Target, an antibiotic biosynthesis monooxygenase from Cytophagales (possibly one domain): MSIQVFTVASLEAKEGKLEELKQILVGLAEKTRQEKGNIEYLIIEDPSKPHSLFSIEKWENEEAESKHWKTPHLKDTLAKAEGLLAGEPTMHINKGNLLF

Starting antibody Fv: VH: QVQLVQSGAEVKKPGASVKVSCKASGYLNILAGISWVRQAPGQGIEWMGWIMFNIDDANYAQKVQGRVTMTTDRSTSTAYMDLRSLRSDDTAVYYCARDTGYDFKRGSFHNAMDVWGQGTTVTVSS VL: DVVMTQSPLSLPVTLGQPASISCRSSQSLVDSDGISLLNWFQQRPGQSPRRLIYKASNRDSGVPDRFSGSGSGTDFTLKISRVEAEDVGFYYCMQSLQLPLTFGGGTKVEIK

Modelled complex:
Amino acid sequence: MSIQVFTVASLEAKEGKLEELKQILVGLAEKTRQEKGNIEYLIIEDPSKPHSLFSIEKWENEEAESKHWKTPHLKDTLAKAEGLLAGEPTMHINKGNLLF
Amino acid sequence: QVQLVQSGAEVKKPGASVKVSCKASGYLNILAGISWVRQAPGQGIEWMGWIMFNIDDANYAQKVQGRVTMTTDRSTSTAYMDLRSLRSDDTAVYYCARDTGYDFKRGSFHNAMDVWGQGTTVTVSS
Amino acid sequence: DVVMTQSPLSLPVTLGQPASISCRSSQSLVDSDGISLLNWFQQRPGQSPRRLIYKASNRDSGVPDRFSGSGSGTDFTLKISRVEAEDVGFYYCMQSLQLPLTFGGGTKVEIK
Repeated sequence: MSIQVFTVASLEAKEGKLEELKQILVGLAEKTRQEKGNIEYLIIEDPSKPHSLFSIEKWENEEAESKHWKTPHLKDTLAKAEGLLAGEPTMHINKGNLLF
Repeated sequence: QVQLVQSGAEVKKPGASVKVSCKASGYLNILAGISWVRQAPGQGIEWMGWIMFNIDDANYAQKVQGRVTMTTDRSTSTAYMDLRSLRSDDTAVYYCARDTGYDFKRGSFHNAMDVWGQGTTVTVSS
Repeated sequence: DVVMTQSPLSLPVTLGQPASISCRSSQSLVDSDGISLLNWFQQRPGQSPRRLIYKASNRDSGVPDRFSGSGSGTDFTLKISRVEAEDVGFYYCMQSLQLPLTFGGGTKVEIK
């Protein structure tokens, strides 16, 4: 069985930049869902954290998730996000066999 | 916070290779990278290159281009610097240092080298 | 490559007196937001470098307030308002505006 990858990333927008960041991340998600080995790529907001956006991701294996970081659309997204983030993004990664 | 712990001292002969490790403990930003620098005895600091942990895309100083490979292992949060075809003038203390705040549009660093490893002495002698 | 020039190369100082180190870059270090990407490092004998100042004037956490950075563009200064014995060592400036990252030649601070 291959090791699947489950990722939650958190991004915080600078004041006045949330809507622009949303558009950029939705565009990223659209392209990412077309990558080989991406099972899920969600962009969500949490009403209790009004300037934050989150990605919830599922990848078939470590290779697929690693290749995602090298894609032109991720690099383009990071360039477009320049000046929109209040701080460094954070990420939690869990790797394992899916039980359920 | 983040600590960088490097592998131990190495003694090598000319023509050999050395691989220095740099393990990050504590939280690393997802866009964090590692710069490698070296300092020859009694000399200043020379930047050798850098690599991002999550993007396996290294950039090397021209002086060492072709002799150095920088890699990462995300599962252990460890960066590696492999320097080949060693010469006596490669004798130095090698440091890793964390880089953050990379501007992908301009290639600049807003928070370069804020945390340093303890250094790895590499001695190249016949 | 951006060339970084430090002066003086050696700086003997009297305890309790101020010290000043100059760093000049061969081109402007100002980024698109008007921020000068100039860093200062201290290296005590036998130790790893430690960053003191980033973005020309921002003191890192845990760095005593007797250290201050100033300057913009191409000319930068690190000041120690009252030199203490533990301030002995080498000081380096470094630009992080563009690759390759480049250091000044260093300034040795010692107590006379």

The target site combined a helical face (Glu65, Trp69, Lys70, Lys75, Leu78, Ala79), loop residues Glu82, Glu88 and Pro89, and a strand including Thr90 and Met91. All three heavy-chain CDRs contacted it initially.

Binding outcomes were inferred from computed structures, and nothing was measured. Numbering is sequential along each chain. Each round was built on and compared with the reference, the best design so far.

## Round 1

Heavy-chain N54L+F104L lowered predicted affinity. Asn54 had rested against target Trp69, and Phe104 against target Leu78 and Ala79. The variant could not be placed reliably, so neither the lost amide nor the lost ring could be singled out.

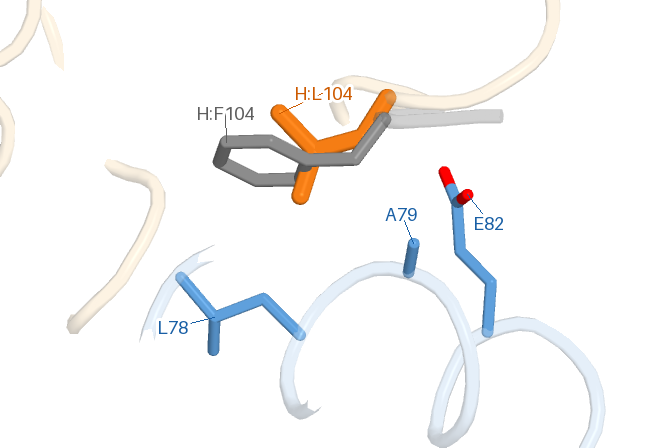
Heavy-chain F104L near target Leu78, Ala79 and Glu82, with the old side chain gray, the new orange and target residues blue. In every panel, a dashed line is a polar contact in that particular model; the description keeps to bonds found in a majority of the models.

## Round 2

With heavy-chain L28N+I55L, predicted affinity rose, giving a new reference. Leu28 had made no lasting contact, whereas Asn28 lay against target Thr90 and formed a backbone-to-backbone hydrogen bond with Met91. Heavy-chain Ile30 gained a similar bond with target Pro89, suggesting strand-like pairing. Leu55, branching farther from the backbone, settled against target Trp69, which Ile55 had only grazed. Either substitution could have supplied the gain.

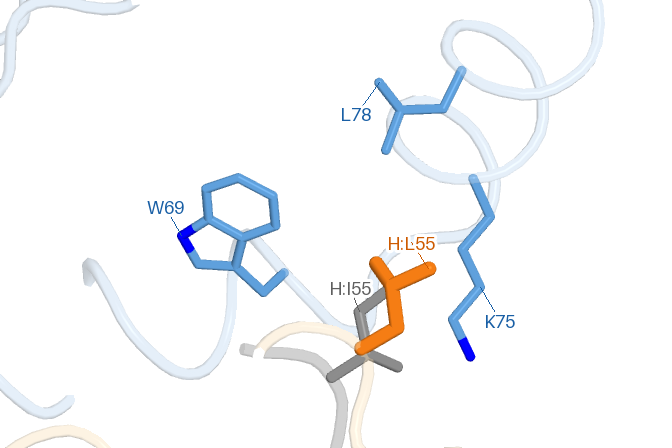
Heavy-chain I55L near target Trp69, Lys75 and Leu78.

## Round 3

The predicted effect of heavy-chain N28Y+I30T+D103Y was negative, and no dependable pose emerged. Ile30 had contacted target Trp69, Pro89, Thr90 and Met91, a largely nonpolar patch that smaller, polar threonine may suit poorly. Replacing Asn28 beside the target strand and Asp103 near target Glu82 could also have contributed.

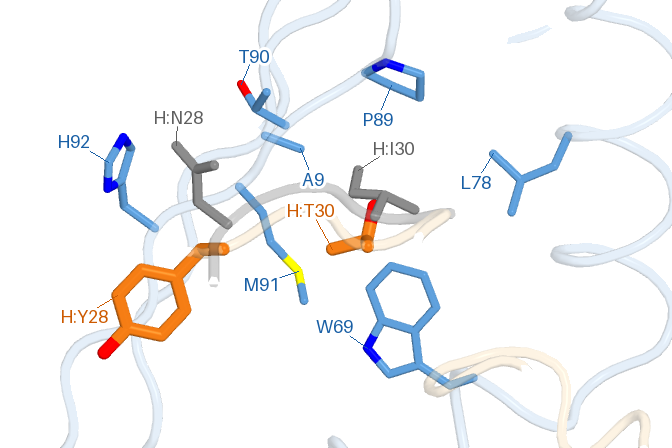
Heavy-chain I30T+N28Y laid onto the reference pose, with target Trp69, Pro89, Thr90 and Met91.

## Round 4

Predicted affinity fell with heavy-chain N29G+F104W. Asn29 had hydrogen-bonded to target Glu88, and Phe104 had covered target Leu78, Ala79 and Glu82. Glycine might have loosened CDR-H1, or tryptophan crowded the helix, but the pose was too uncertain to tell.

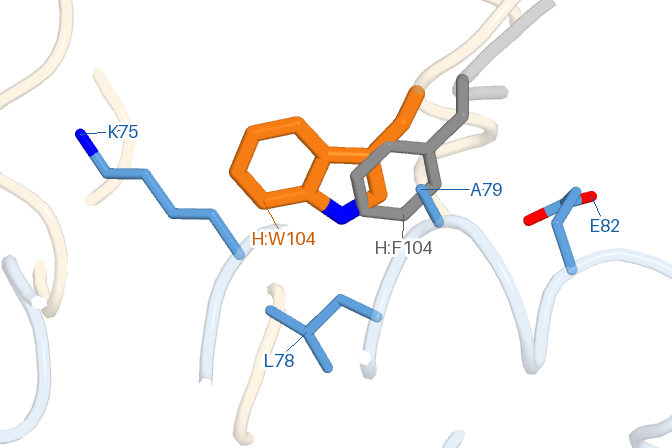
Heavy-chain F104W near target Lys75, Leu78, Ala79 and Glu82.

## Round 5

Heavy-chain D56G+T100I+S108N had a positive predicted effect and became the reference. Gly56, like aspartate, only brushed target Lys70. Ile100 came into faint contact with target Glu88, and position 108 stayed off the target. Heavy-chain Ile30 additionally reached target Leu78. These small changes explained little, though glycine may have eased the CDR-H2 turn.

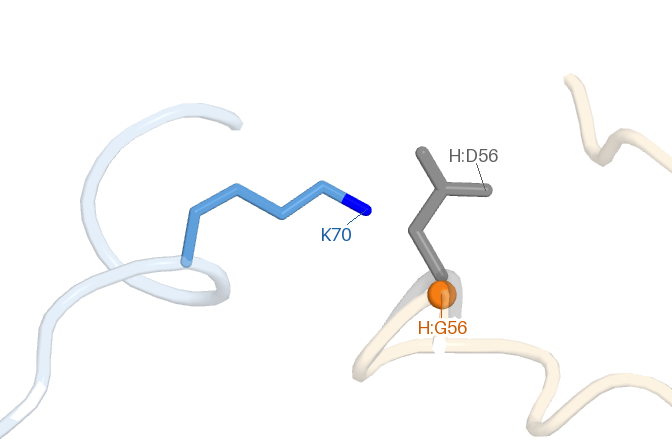
Heavy-chain D56G near target Lys70.

## Round 6

Predicted affinity dropped sharply with heavy-chain L55Y+G101R+Y102N. Leu55 had by now lain against target Trp69, Lys75 and Leu78, with a backbone hydrogen bond to Lys70. Tyr55 kept only Trp69 and Leu78. Arg101 lost glycine's backbone bond to target Glu88 and formed no salt bridge in return. Position 102 remained marginal, while heavy-chain Phe104 lost target Glu82.

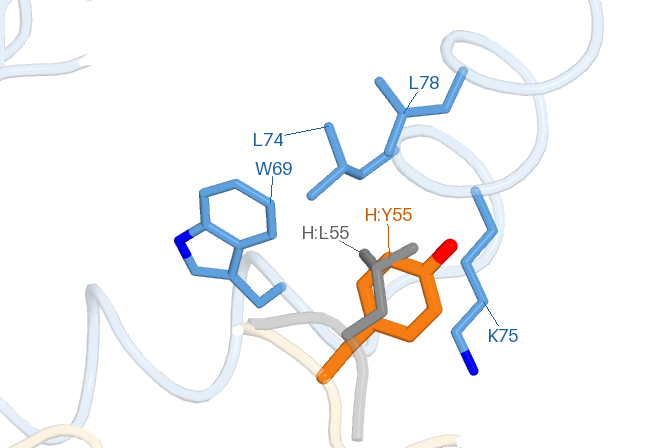
Heavy-chain L55Y near target Trp69, Leu74, Lys75 and Leu78.

## Round 7

Heavy-chain N29L+L55F+A112P had a strongly negative predicted effect, leaving no trustworthy pose. Of the replaced residues, only Leu55 had been firmly engaged, on the target's helical face. Ala112 had no stable contact, but proline restricts the backbone and could have reshaped CDR-H3.

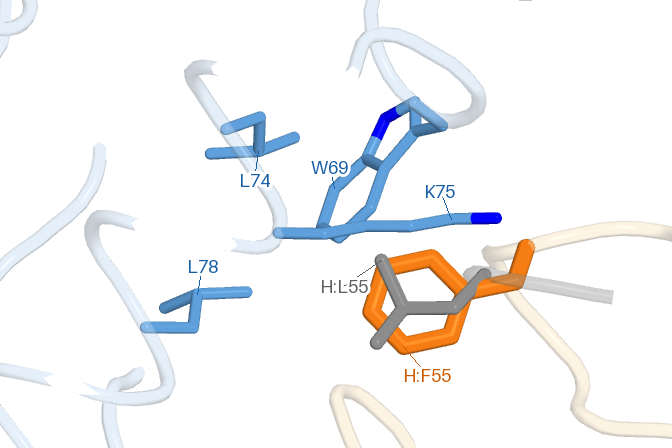
Heavy-chain L55F near target Trp69, Leu74, Lys75 and Leu78.

## Round 8

Heavy-chain L55N+G101V reduced predicted affinity. Polar Asn55 kept target Trp69 and the Lys70 bond but lost Lys75 and Leu78. Val101, like arginine earlier, lost the bond to target Glu88, suggesting that this position needed glycine's flexibility or size. The pose shifted, and a new salt bridge from heavy-chain Arg98 to target Glu88 did not compensate.

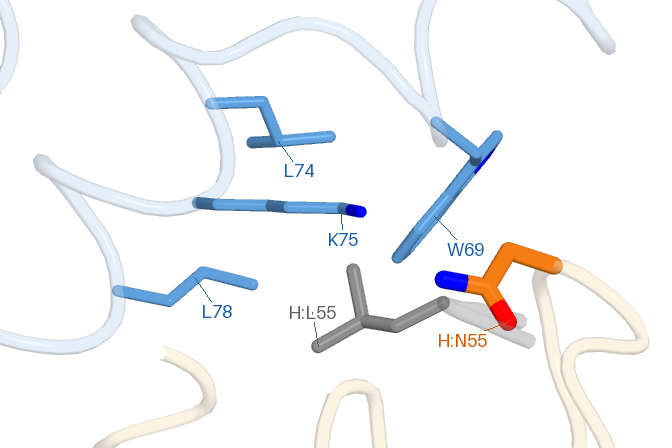
Heavy-chain L55N near target Trp69, Leu74, Lys75 and Leu78.

## Round 9

A large fall in predicted affinity followed heavy-chain N28Y+N29D+L55W. Tyr28 touched target Met91 but gave up the backbone bond to it and the Thr90 contact. Asp29 placed a negative charge near target Glu88, a possible repulsion. Trp55 preserved leucine's contacts, so the clearer damage lay in CDR-H1.

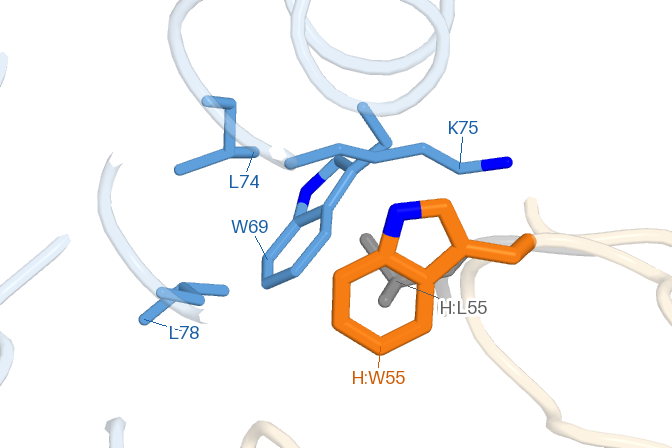
Heavy-chain L55W near target Trp69, Leu74, Lys75 and Leu78.

## Round 10

For heavy-chain N28S+L55M+F104S, the predicted effect was negative. Ser28 kept the backbone bond to target Met91 but lost Thr90, while Met55 matched leucine's contacts. Ser104 hydrogen-bonded to target Glu82 but left Leu78 and Ala79, and heavy-chain Ile30 also lost Leu78. Reduced nonpolar burial plausibly outweighed the added bond.

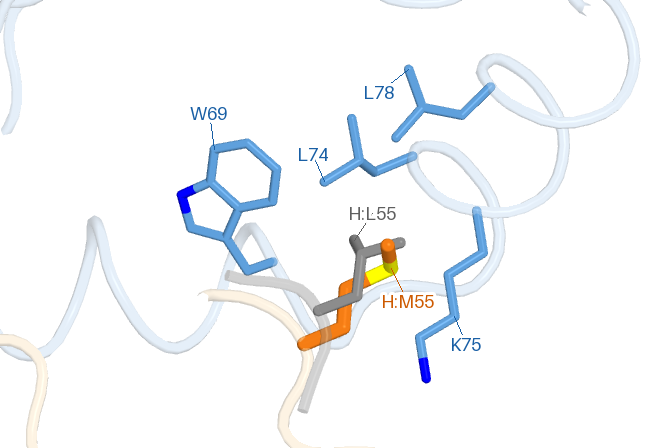
Heavy-chain L55M near target Trp69, Leu74, Lys75 and Leu78.

## Round 11

Heavy-chain L31W+F104S cut predicted affinity steeply. Trp31 retained leucine's contacts with target Leu78 and Pro89 and added Glu82 and Leu85. However, Ser104 again surrendered the ring's packing, and heavy-chain Asn28 lost target Thr90, perhaps because the bulky indole displaced CDR-H1.

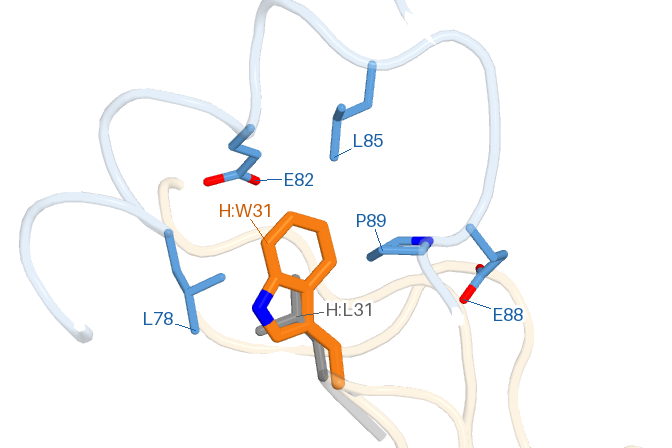
Heavy-chain L31W near target Leu78, Glu82, Leu85, Glu88 and Pro89.

## Round 12

Restoring the starting residues with heavy-chain L55I+G56D lowered predicted affinity. Ile55 kept only target Lys75, losing Trp69, Leu78 and the Lys70 backbone bond. Asp56 formed a salt bridge with target Lys70, but heavy-chain Asp57 lost its own with target Lys75. Trading salt bridges apparently could not offset the poorer packing.

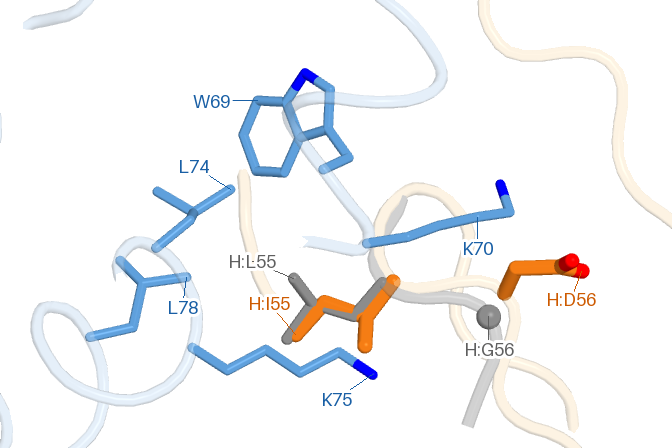
Heavy-chain L55I+G56D near target Trp69, Lys70, Leu74, Lys75 and Leu78.

## Round 13

Heavy-chain N28T+L55F with light-chain S36N had a negative predicted effect. Thr28, like serine, kept the target Met91 bond but lost Thr90. Phe55 retained leucine's contacts and added target Leu74, while heavy-chain Phe104 lost its packing against target Glu82. Light-chain position 36 stayed clear of the target.

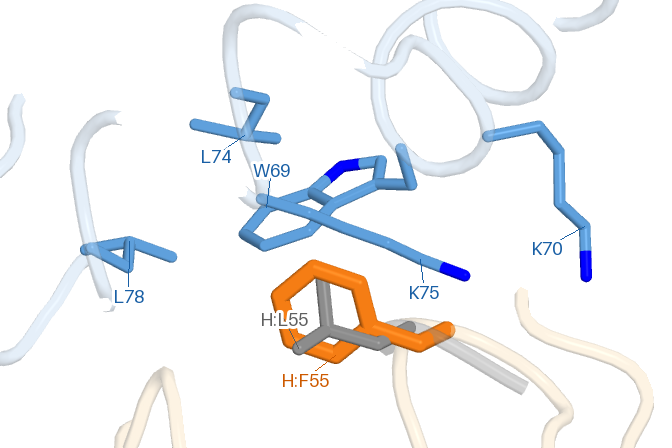
Heavy-chain L55F near target Trp69, Lys70, Leu74, Lys75 and Leu78.

## Round 14

Predicted affinity rose substantially with heavy-chain N29L+D103S, which became the reference. Asp103 had sat near the like-charged target Glu82, whereas neutral Ser103 hydrogen-bonded to it. Heavy-chain Lys105 gained a backbone bond to target Glu82, although Phe104 stopped packing there, and heavy-chain Ile100 settled against target Glu88. Leu29, like asparagine, only skimmed the target. Relief of charge repulsion was the likeliest explanation, though neither substitution was tested alone.

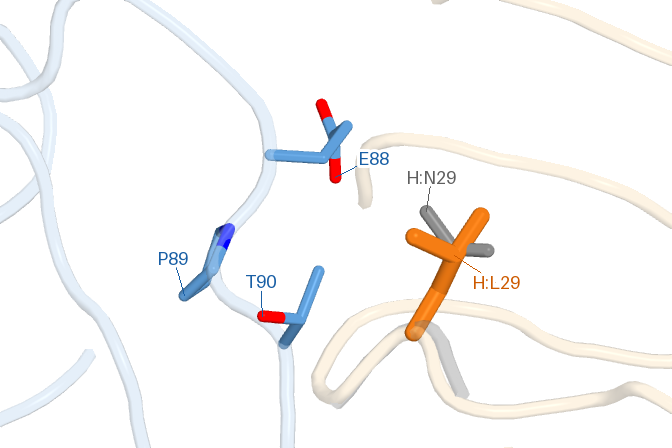
Heavy-chain N29L near target Glu88, Pro89 and Thr90.

## Round 15

With heavy-chain N54L+D57G, predicted affinity fell. Leu54 contacted target Met91 in place of Trp69, and Gly57 abolished the salt bridge to target Lys75. Heavy-chain Ile30 lost target Leu78, and heavy-chain Arg74 lost target Trp69. New hydrogen bonds elsewhere evidently did not make up for these losses.

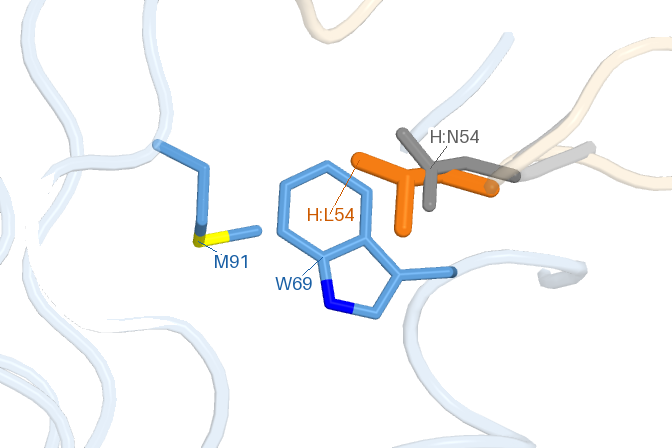
Heavy-chain N54L near target Trp69 and Met91.

## Final design

The best design came from round 14, with predicted affinity far above the start and a confidently modelled interface. It carried heavy-chain L28N+N29L+I55L+D56G+T100I+D103S+S108N.

Final sequence: VH: QVQLVQSGAEVKKPGASVKVSCKASGYNLILAGISWVRQAPGQGIEWMGWIMFNLGDANYAQKVQGRVTMTTDRSTSTAYMDLRSLRSDDTAVYYCARDIGYSFKRGNFHNAMDVWGQGTTVTVSS VL: DVVMTQSPLSLPVTLGQPASISCRSSQSLVDSDGISLLNWFQQRPGQSPRRLIYKASNRDSGVPDRFSGSGSGTDFTLKISRVEAEDVGFYYCMQSLQLPLTFGGGTKVEIK

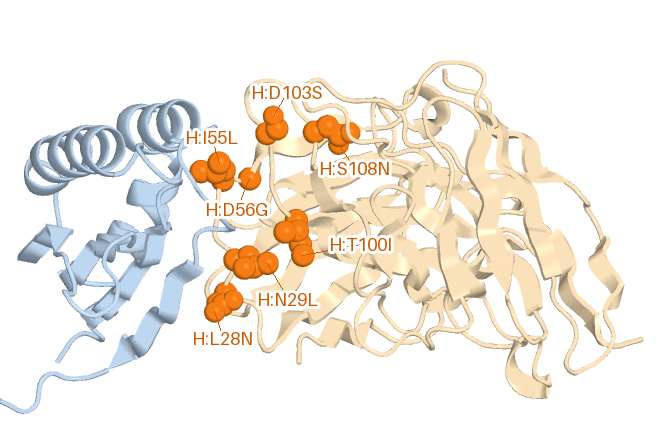
The final complex, with the target pale blue, the binder pale orange and side chains differing from the start as orange spheres.

## What the target wants

The predictions favored a heavy-chain interface, although combined substitutions left individual preferences tentative. Along the target's Pro89–His92 stretch, they favored backbone pairing through heavy-chain Asn28 and Ile30, with Leu31 alongside. The target's Trp69, Leu78 and Ala79 surface suited nonpolar cover from heavy-chain Ile30, Leu55 and Phe104, with Asn54 also against Trp69.

Around that patch, the models favored complementary charges: heavy-chain Asp57 opposite target Lys75, and heavy-chain Arg74 opposite target Glu65. Near target Glu82 and Glu88, they favored neutral hydrogen bonding from heavy-chain Ser103 and Gly101.

They argued against acidic residues beside those two glutamates, a side chain at heavy-chain 101, and replacing heavy-chain Asn28, Leu55 or Phe104. Larger rings at heavy-chain 31 or 55 sometimes added contacts, but no variant carrying one improved predicted affinity.